User: What surface does this nanobody cover on its target, a histidine kinase from Hyphomicrobiales?

Target, possibly a single domain: MASTAYAYSLEQDGSNMSKSTAPEVSRYGDQPSHNRPVDLVHLARQSLGDRSLECEILNLFRSQSQLYIDRLARAKSRDERKMAAHTILGSARGIGAWAVAEEAEKVELSGKCAGDLTALRHALDEANAYIGVVLDDA

Starting nanobody: QVQLQESGGGLVQAGGSLRLSCAASGNTFSDELMGWYRQAPGKEREFVAAILGPVMALYADSVKGRFTISRDNAKNTVYLQMNSLKPEDTAVYYCASFRGDYWGQGTQVTVSS

The predicted pose of the binder on its target:
């Protein structure tokens, strides 16, 4: 509801200078409503202005999502696979990593004992690379 | 709309334990970023713990190793297990839903020396 206004307020104030940021804004090719791998407007509400908390949450996701994608790849039962996928799904929704959430949900709902994780890994790699950039610029 | 109701507060001796509960209603996402904040008299509200998705947890340095946050998605409830309580933990504890900026009414925890 309000996230669209946030997404445009910084990039529209000068308008003539937007070309310096345009190539990097549209890199991931997702749905038009997801311009960045992590929806930072979604994340910004939590901290009472505490950017340190935001950074800690992003670091938590980056480190823990790697553990859970590895567990998912090594899962030996449908229950283990579903639990690991669900963990990635819920955590991604929590920080606004919507593309990761979409791919994790597909894995969770597939019901298969094994499956192709290429799309999910790719979405995670993009989200975690973006998180790295965000944390370095902080 | 999300409604949050805290319970489990009370008076406890230093070194004791309490378990706080936060029941959520109207919440359509069981994986919301949920957390606990606290506010002592005359102080600003401060972060205590958060849970991201079903199991990923983050804690303030002052409570690491003593407090554990968890959730039961089937009951739409988040818990804060508080062990080895200190007088400095005395505060009103608030449950928060970060996505919608919703807060509970708070539950008082008083730790006596």
């Amino acid at each position: 509801m309000a996230s669209t206004a946030y997404a445009y307020s910084l990039e529209q104030d000068g308008s003539n200078m937007s070309k310096s940021t345009a190539p990097e804004v549209s890199r991931y090719g997702d749905q038009p409503s997801h311009n960045r791998p992590v929806d930072l407007v979604h994340l910004a509400r939590q901290s009472l202005g505490d950017r340190s908390l935001e950074c800690e949450i992003l670091n938590l996701f980056r480190s823990q999502s790697q553990l859970y994608i590895d567990r998912l790849a090594r899962a030996k039962s449908r229950d283990e696979r579903k639990m690991a996928a669900h963990t990635i799904l819920g955590s991604a929704r929590g920080i606004g990593a919507w593309a990761v959430a979409e791919e994790a949900e597909k894995v969770e709902l597939s019901g298969k004992c094994a499956g192709d994780l290429t799309a999910l890994r790719h979405a995670l790699d993009e989200a975690n690379a973006y998180i790295g950039v965000v944390l370095d610029d902080a | 709309q999300v409604q949050l109701q805290e319970s489990g507060g009370g008076l406890v001796q230093a070194g004791g334990s309490l378990r706080l509960s936060c029941a959520a209603s109207g919440n359509t996402f069981s994986d919301e970023l949920m957390g606990w904040y606290r506010q002592a008299p005359g102080k600003e509200r401060e972060f205590v713990a958060a849970i991201l998705g079903p199991v990923m947890a983050l804690y303030a340095d002052s409570v690491k190793g003593r407090f554990t946050i968890s959730r039961d998605n089937a009951k739409n409830t988040v818990y804060l297990q508080m062990n080895s309580l200190k007088p400095e933990d005395t505060a009103v504890y608030y449950c928060a839903s970060f996505r919608g900026d919703y807060w509970g009414q708070g539950t008082q925890v008083t730790v006596s020396s």

Model: It covers a mostly helical surface, with nonpolar Leu53, Ile57, Leu60 and Phe61, a stretch of small residues including Gly90, Ser91 and Gly94, and polar Arg45 and Gln46 near Leu48. The binder's CDR2 loop supplies much of the packing, while CDR3 meets Gln46. All structures and outcomes here are computed predictions, and none has been measured. Numbering runs sequentially along each chain rather than following an antibody scheme.

User: What happens when the binder takes glutamate 32 to aspartate, leucine 52 to isoleucine, phenylalanine 98 to aspartate and arginine 99 to glycine?

Model: This candidate ranks better and becomes the baseline. Asp32 gains contact with target Gln46, Ile52 rests against Ile57 and Gly94, and Asp98 only grazes Gln46, where phenylalanine packed. Binder Asp101 gains a salt bridge to target Arg45. Removing Arg99 may ease repulsion there, though no mutation is isolated.

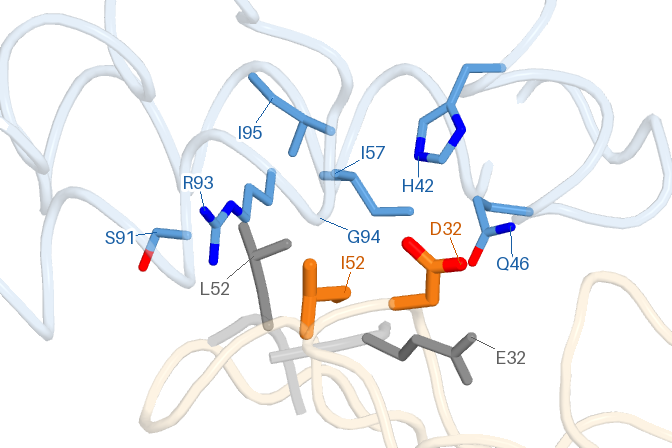
Leucine 52 to isoleucine and glutamate 32 to aspartate, with old side chains gray, new ones orange, and target residues including Gln46, Ile57 and Gly94 blue. These views use one predicted model apiece and draw its polar contacts as dashes; a bond that most other predictions lack is treated as absent in the text.

User: And isoleucine 52 to aspartate?

Model: It ranks far worse, with no reliable bound arrangement predicted. Isoleucine covers target Ile57 and Gly94, a nonpolar patch where burying a charge is probably costly.

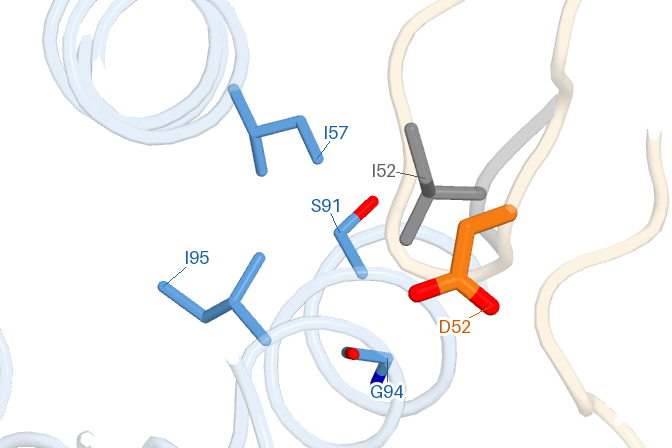
Isoleucine 52 to aspartate, overlaid on the baseline pose near target Ile57 and Gly94.

User: What about leucine 33, isoleucine 52 and glycine 99 each to phenylalanine, with leucine 58 to valine?

Model: The combination underperforms in silico. Phe33 and Phe52 keep their packing partners, but position 33 loses its backbone hydrogen bond to target Gln46. Val58 trades target Glu56 and Leu60 for Leu53, and Phe99 reaches His42, Gln46 and Trp98 on the target. The binder shifts, perhaps to accommodate the rings.

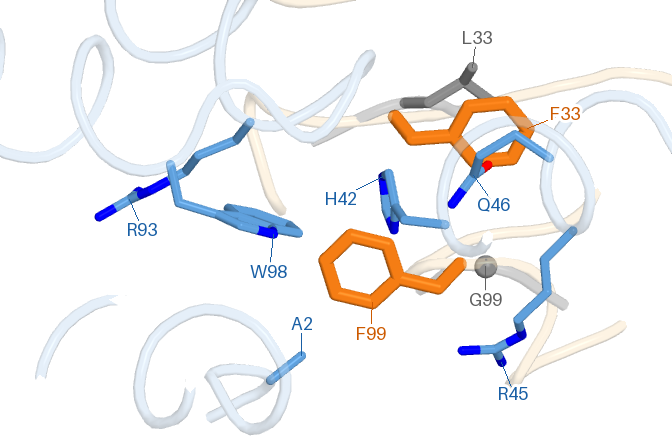
Glycine 99 and leucine 33 to phenylalanine near target His42, Gln46 and Trp98, with the old binder overlaid on the new pose.

User: How about valine 55 to tyrosine, glycine 99 to tyrosine and aspartate 101 to tryptophan?

Model: These rank far worse, and the binder cannot be placed with confidence. In the baseline, Val55 meets target Thr87, Gly99 skims Arg45, Gln46 and Leu48, and Asp101 pairs with Arg45. Large aromatics may crowd these sites.

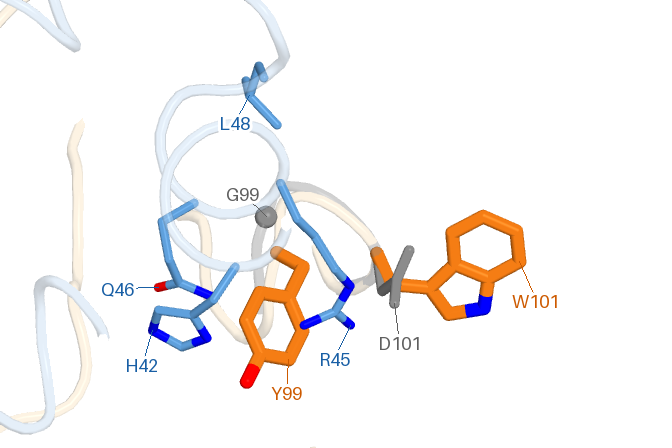
Glycine 99 to tyrosine and aspartate 101 to tryptophan, overlaid on the baseline pose near target Arg45, Gln46 and Leu48.

User: What of leucine 33 to phenylalanine, glycine 53 to leucine, proline 54 to leucine and tyrosine 59 to arginine?

Model: This candidate underperforms badly in silico and has no dependable pose. Baseline Gly53 lies close to target Gly90 and Ser91, with Pro54 against Thr87 and Gly90. Leucines might distort this part of CDR2, although the other mutations could also contribute.

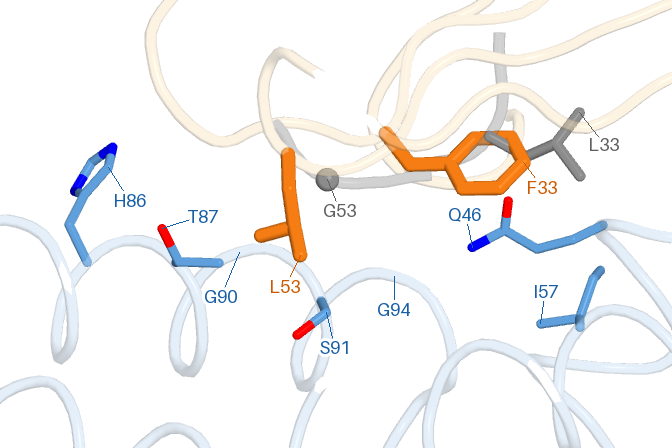
Leucine 33 to phenylalanine and glycine 53 to leucine, with target Gln46, Gly90 and Ser91.

User: And aspartate 32 to serine, isoleucine 52 to aspartate and valine 55 to tryptophan?

Model: The ranking is far worse, and the binder's placement is uncertain. The replaced residues contact target Gln46, Ile57, Gly94 and Thr87. Asp52 is damaging alone, so this says little about its companions.

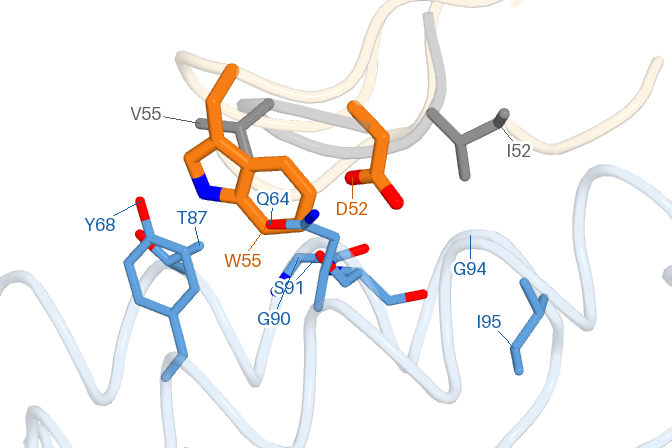
Valine 55 to tryptophan and isoleucine 52 to aspartate, with target Tyr68, Thr87 and Gly94.

User: What does leucine 33 to proline do?

Model: It ranks worse. Proline still touches target Gln46, but the backbone hydrogen bond disappears, as does binder Asp32's contact with that glutamine. Proline lacks an amide hydrogen and restricts the backbone, which may unsettle CDR1.

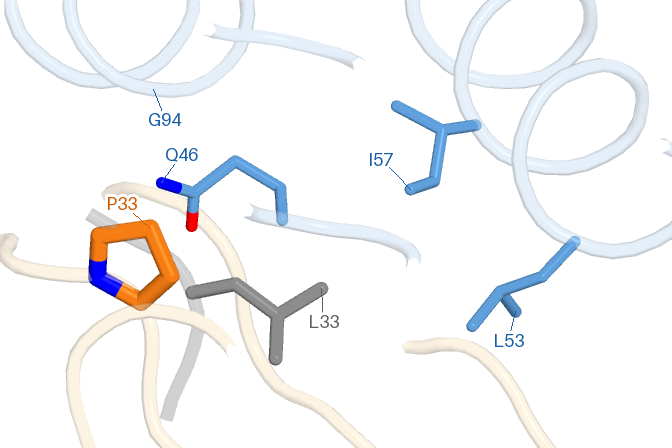
Leucine 33 to proline beside target Gln46 and Ile57.

User: And leucine 33 to tyrosine?

Model: Tyrosine outperforms the baseline in silico and is kept. It spans target Gln46 and Ile57, plausibly suiting a boundary between polar and nonpolar surface. Binder Asp32 moves to target Arg93, and Gly99 gains a backbone hydrogen bond to Gln46. Position 33's own hydrogen bond and the Asp101 salt bridge vanish, so neither seems essential.

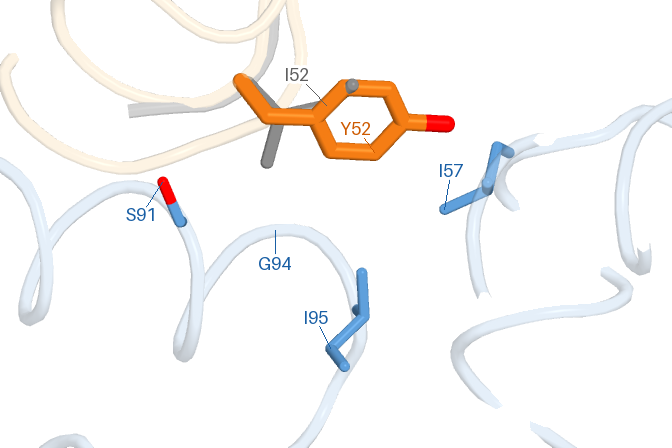
Leucine 33 to tyrosine near target Gln46 and Ile57.

User: How does isoleucine 52 to tyrosine fare against the earlier baseline that still has Leu33?

Model: It ranks far worse. Tyr52 still contacts target Ile57 and Gly94, but binder Asp32 loses Gln46 and Asp101 loses Arg45. The ring may be too large to let the neighbouring loops settle. The Tyr33 design, with Ile52, is the baseline going forward.

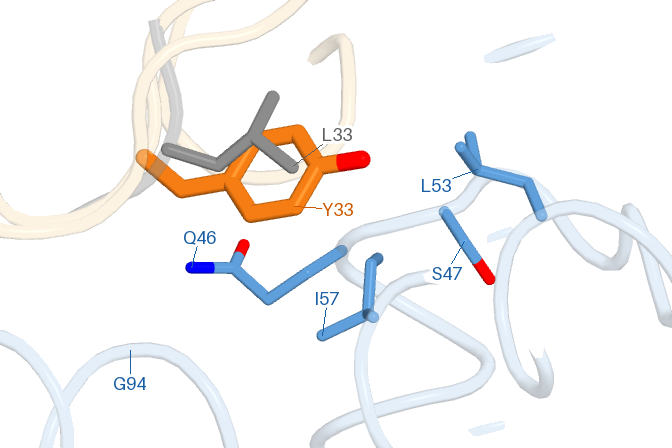
Leucine 33 to tyrosine near target Gln46 and Ile57, with the old binder overlaid on the new pose.

User: What about tyrosine 33 to leucine, proline 54 to arginine, leucine 58 to glycine and aspartate 101 to threonine?

Model: Together they rank far worse, yielding no trustworthy pose. The candidate gives up Tyr33, replaces the proline against target Thr87, and deletes the side chain covering Glu56, Ile57 and Leu60. Lost hydrophobic packing is a plausible contributor.

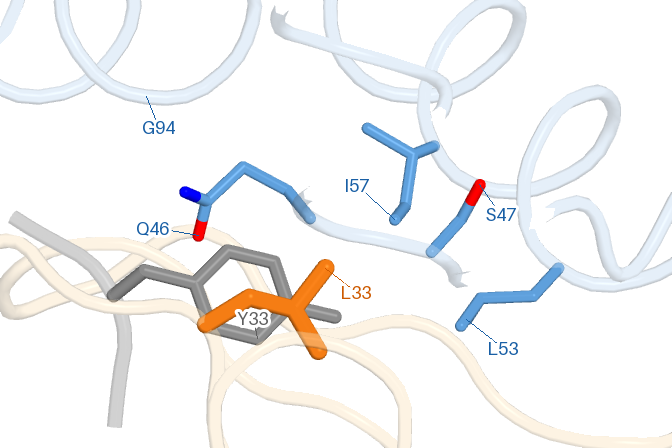
Tyrosine 33 to leucine beside target Gln46 and Ile57.

User: And glycine 53 to aspartate, alanine 57 to isoleucine, leucine 58 to phenylalanine and glycine 100 to proline?

Model: This set underperforms by a wide margin in silico. Phe58 adds target Leu53 and Pro100 settles against Leu48, while binder Asp53 and Ile57 make only glancing contacts. The pose moves, separating Tyr33 from target Ile57 and binder Met56 from Gln64. Those losses may outweigh the gains.

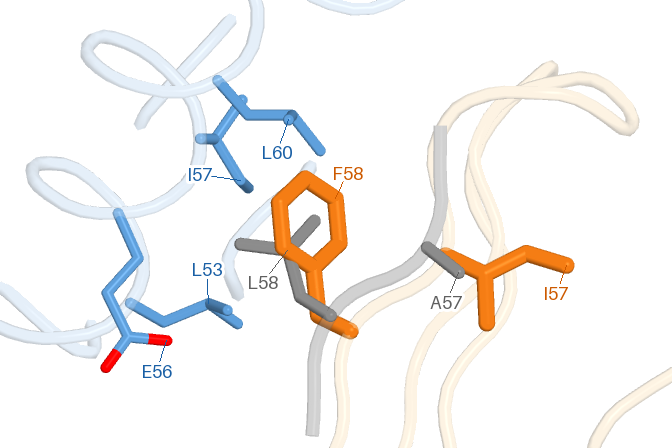
Leucine 58 to phenylalanine and alanine 57 to isoleucine, with target Leu53, Glu56, Ile57 and Leu60.

User: How about aspartate 32 to glutamate, isoleucine 52 to proline, tyrosine 59 to asparagine and aspartate 98 to glutamine?

Model: They rank far worse. Glu32 loses target Arg93, Pro52 only brushes the patch isoleucine covers, and Gln98 stays marginal. In a shifted pose, Asn59 hydrogen bonds to target Tyr6 and Tyr8, but binder Met56 and Leu58 lose Gln64 and Leu60, respectively. Contacts near the target's amino terminus apparently do not compensate.

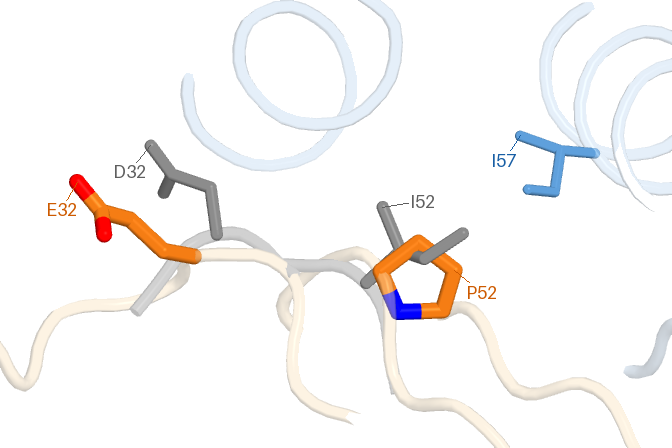
Isoleucine 52 to proline and aspartate 32 to glutamate with target Ile57, the old binder overlaid on the new pose.

User: What does aspartate 31 to leucine do?

Model: It ranks better and joins the baseline. Neither residue touches the target steadily. Binder Asp101 regains its salt bridge with Arg45, but the contacts do not explain how.

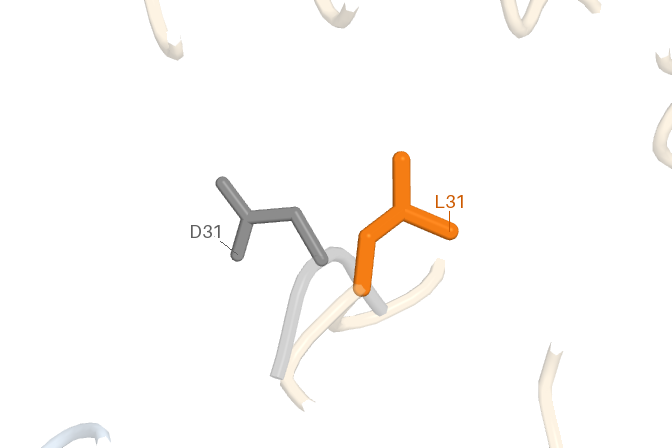
Aspartate 31 to leucine, with no target residue close enough to draw.

User: And glycine 53 to glutamine?

Model: Glutamine underperforms heavily in silico. Like glycine, it only skims target Gly90 and Ser91, but the binder shifts: Tyr33 loses target Ile57, Ile52 loses Gly94, and Met56 loses Gln64. Every candidate replacing Gly53 ranks far worse, suggesting that the loop needs its small size or backbone freedom.

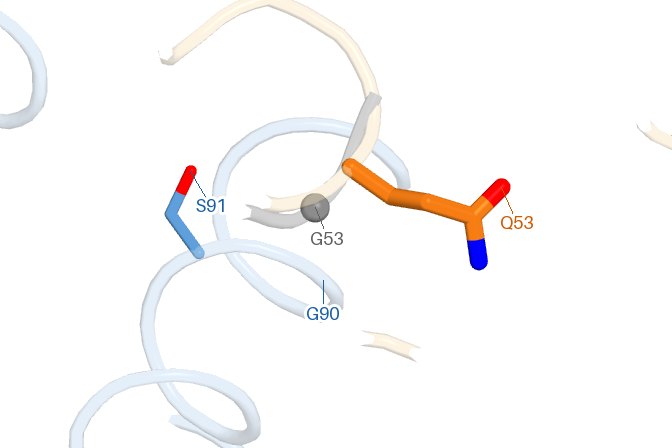
Glycine 53 to glutamine beside target Gly90 and Ser91.

User: What about proline 54 to aspartate, glycine 100 to proline and aspartate 101 to asparagine?

Model: This candidate outperforms the baseline in silico and replaces it. Asp54 gives up target Thr87 and grazes His86, while Asn101 loses the Arg45 salt bridge. Pro100 sits against target Leu48, which glycine hardly reaches, and binder Asp98 gains a hydrogen bond to Gln46. A closer CDR3 fit may be responsible, though the three effects are not separated.

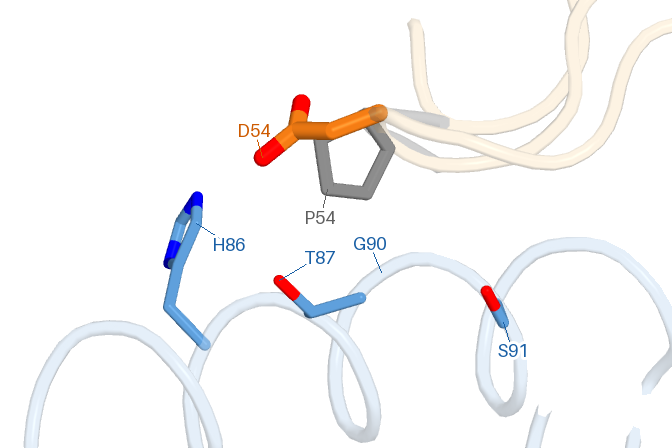
Proline 54 to aspartate beside target His86, Thr87 and Gly90.

User: Which design ranks best overall?

Model: That latest candidate, which ranks far better than the start and has a confidently predicted interface. It carries Leu31, Asp32, Tyr33, Ile52, Asp54, Asp98, Gly99, Pro100 and Asn101.

Its sequence: QVQLQESGGGLVQAGGSLRLSCAASGNTFSLDYMGWYRQAPGKEREFVAAIIGDVMALYADSVKGRFTISRDNAKNTVYLQMNSLKPEDTAVYYCASDGPNYWGQGTQVTVSS

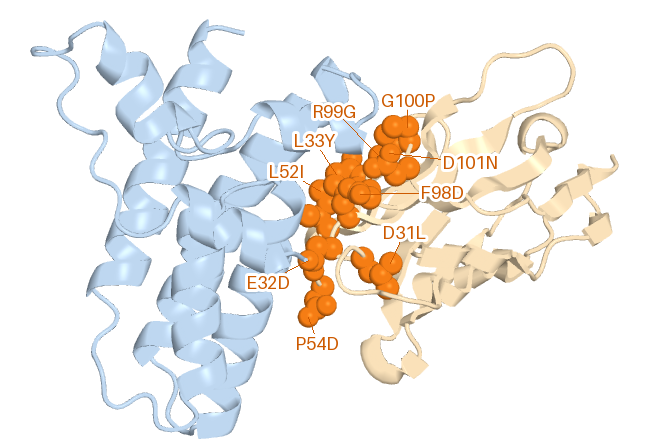
The whole final complex, with the target pale blue, the binder pale orange, and side chains that differ from the start as orange spheres.

User: What does this target want from a binder?

Model: The predictions favor moderately sized hydrophobic side chains in CDR2: Ile52 on target Ile57 and Gly94, Val55 on Tyr68 and Thr87, Met56 on Leu60, Phe61, Gln64 and Ser91, and Leu58 along the helix from Leu53 to Leu60. Binder Tyr33 spans target Gln46 and Ile57, while binder Tyr37, Pro100 and Trp103 gather around Leu48. Acidic residues suit the polar sites, with binder Asp98 engaging Arg45 and Gln46, and Asp32 meeting Arg93.

Single mutations argue against aspartate or tyrosine at binder position 52, proline at 33 and glutamine in place of Gly53. More broadly, the predictions disfavor new contacts that come at the price of displacing the binder from its packing on the helices.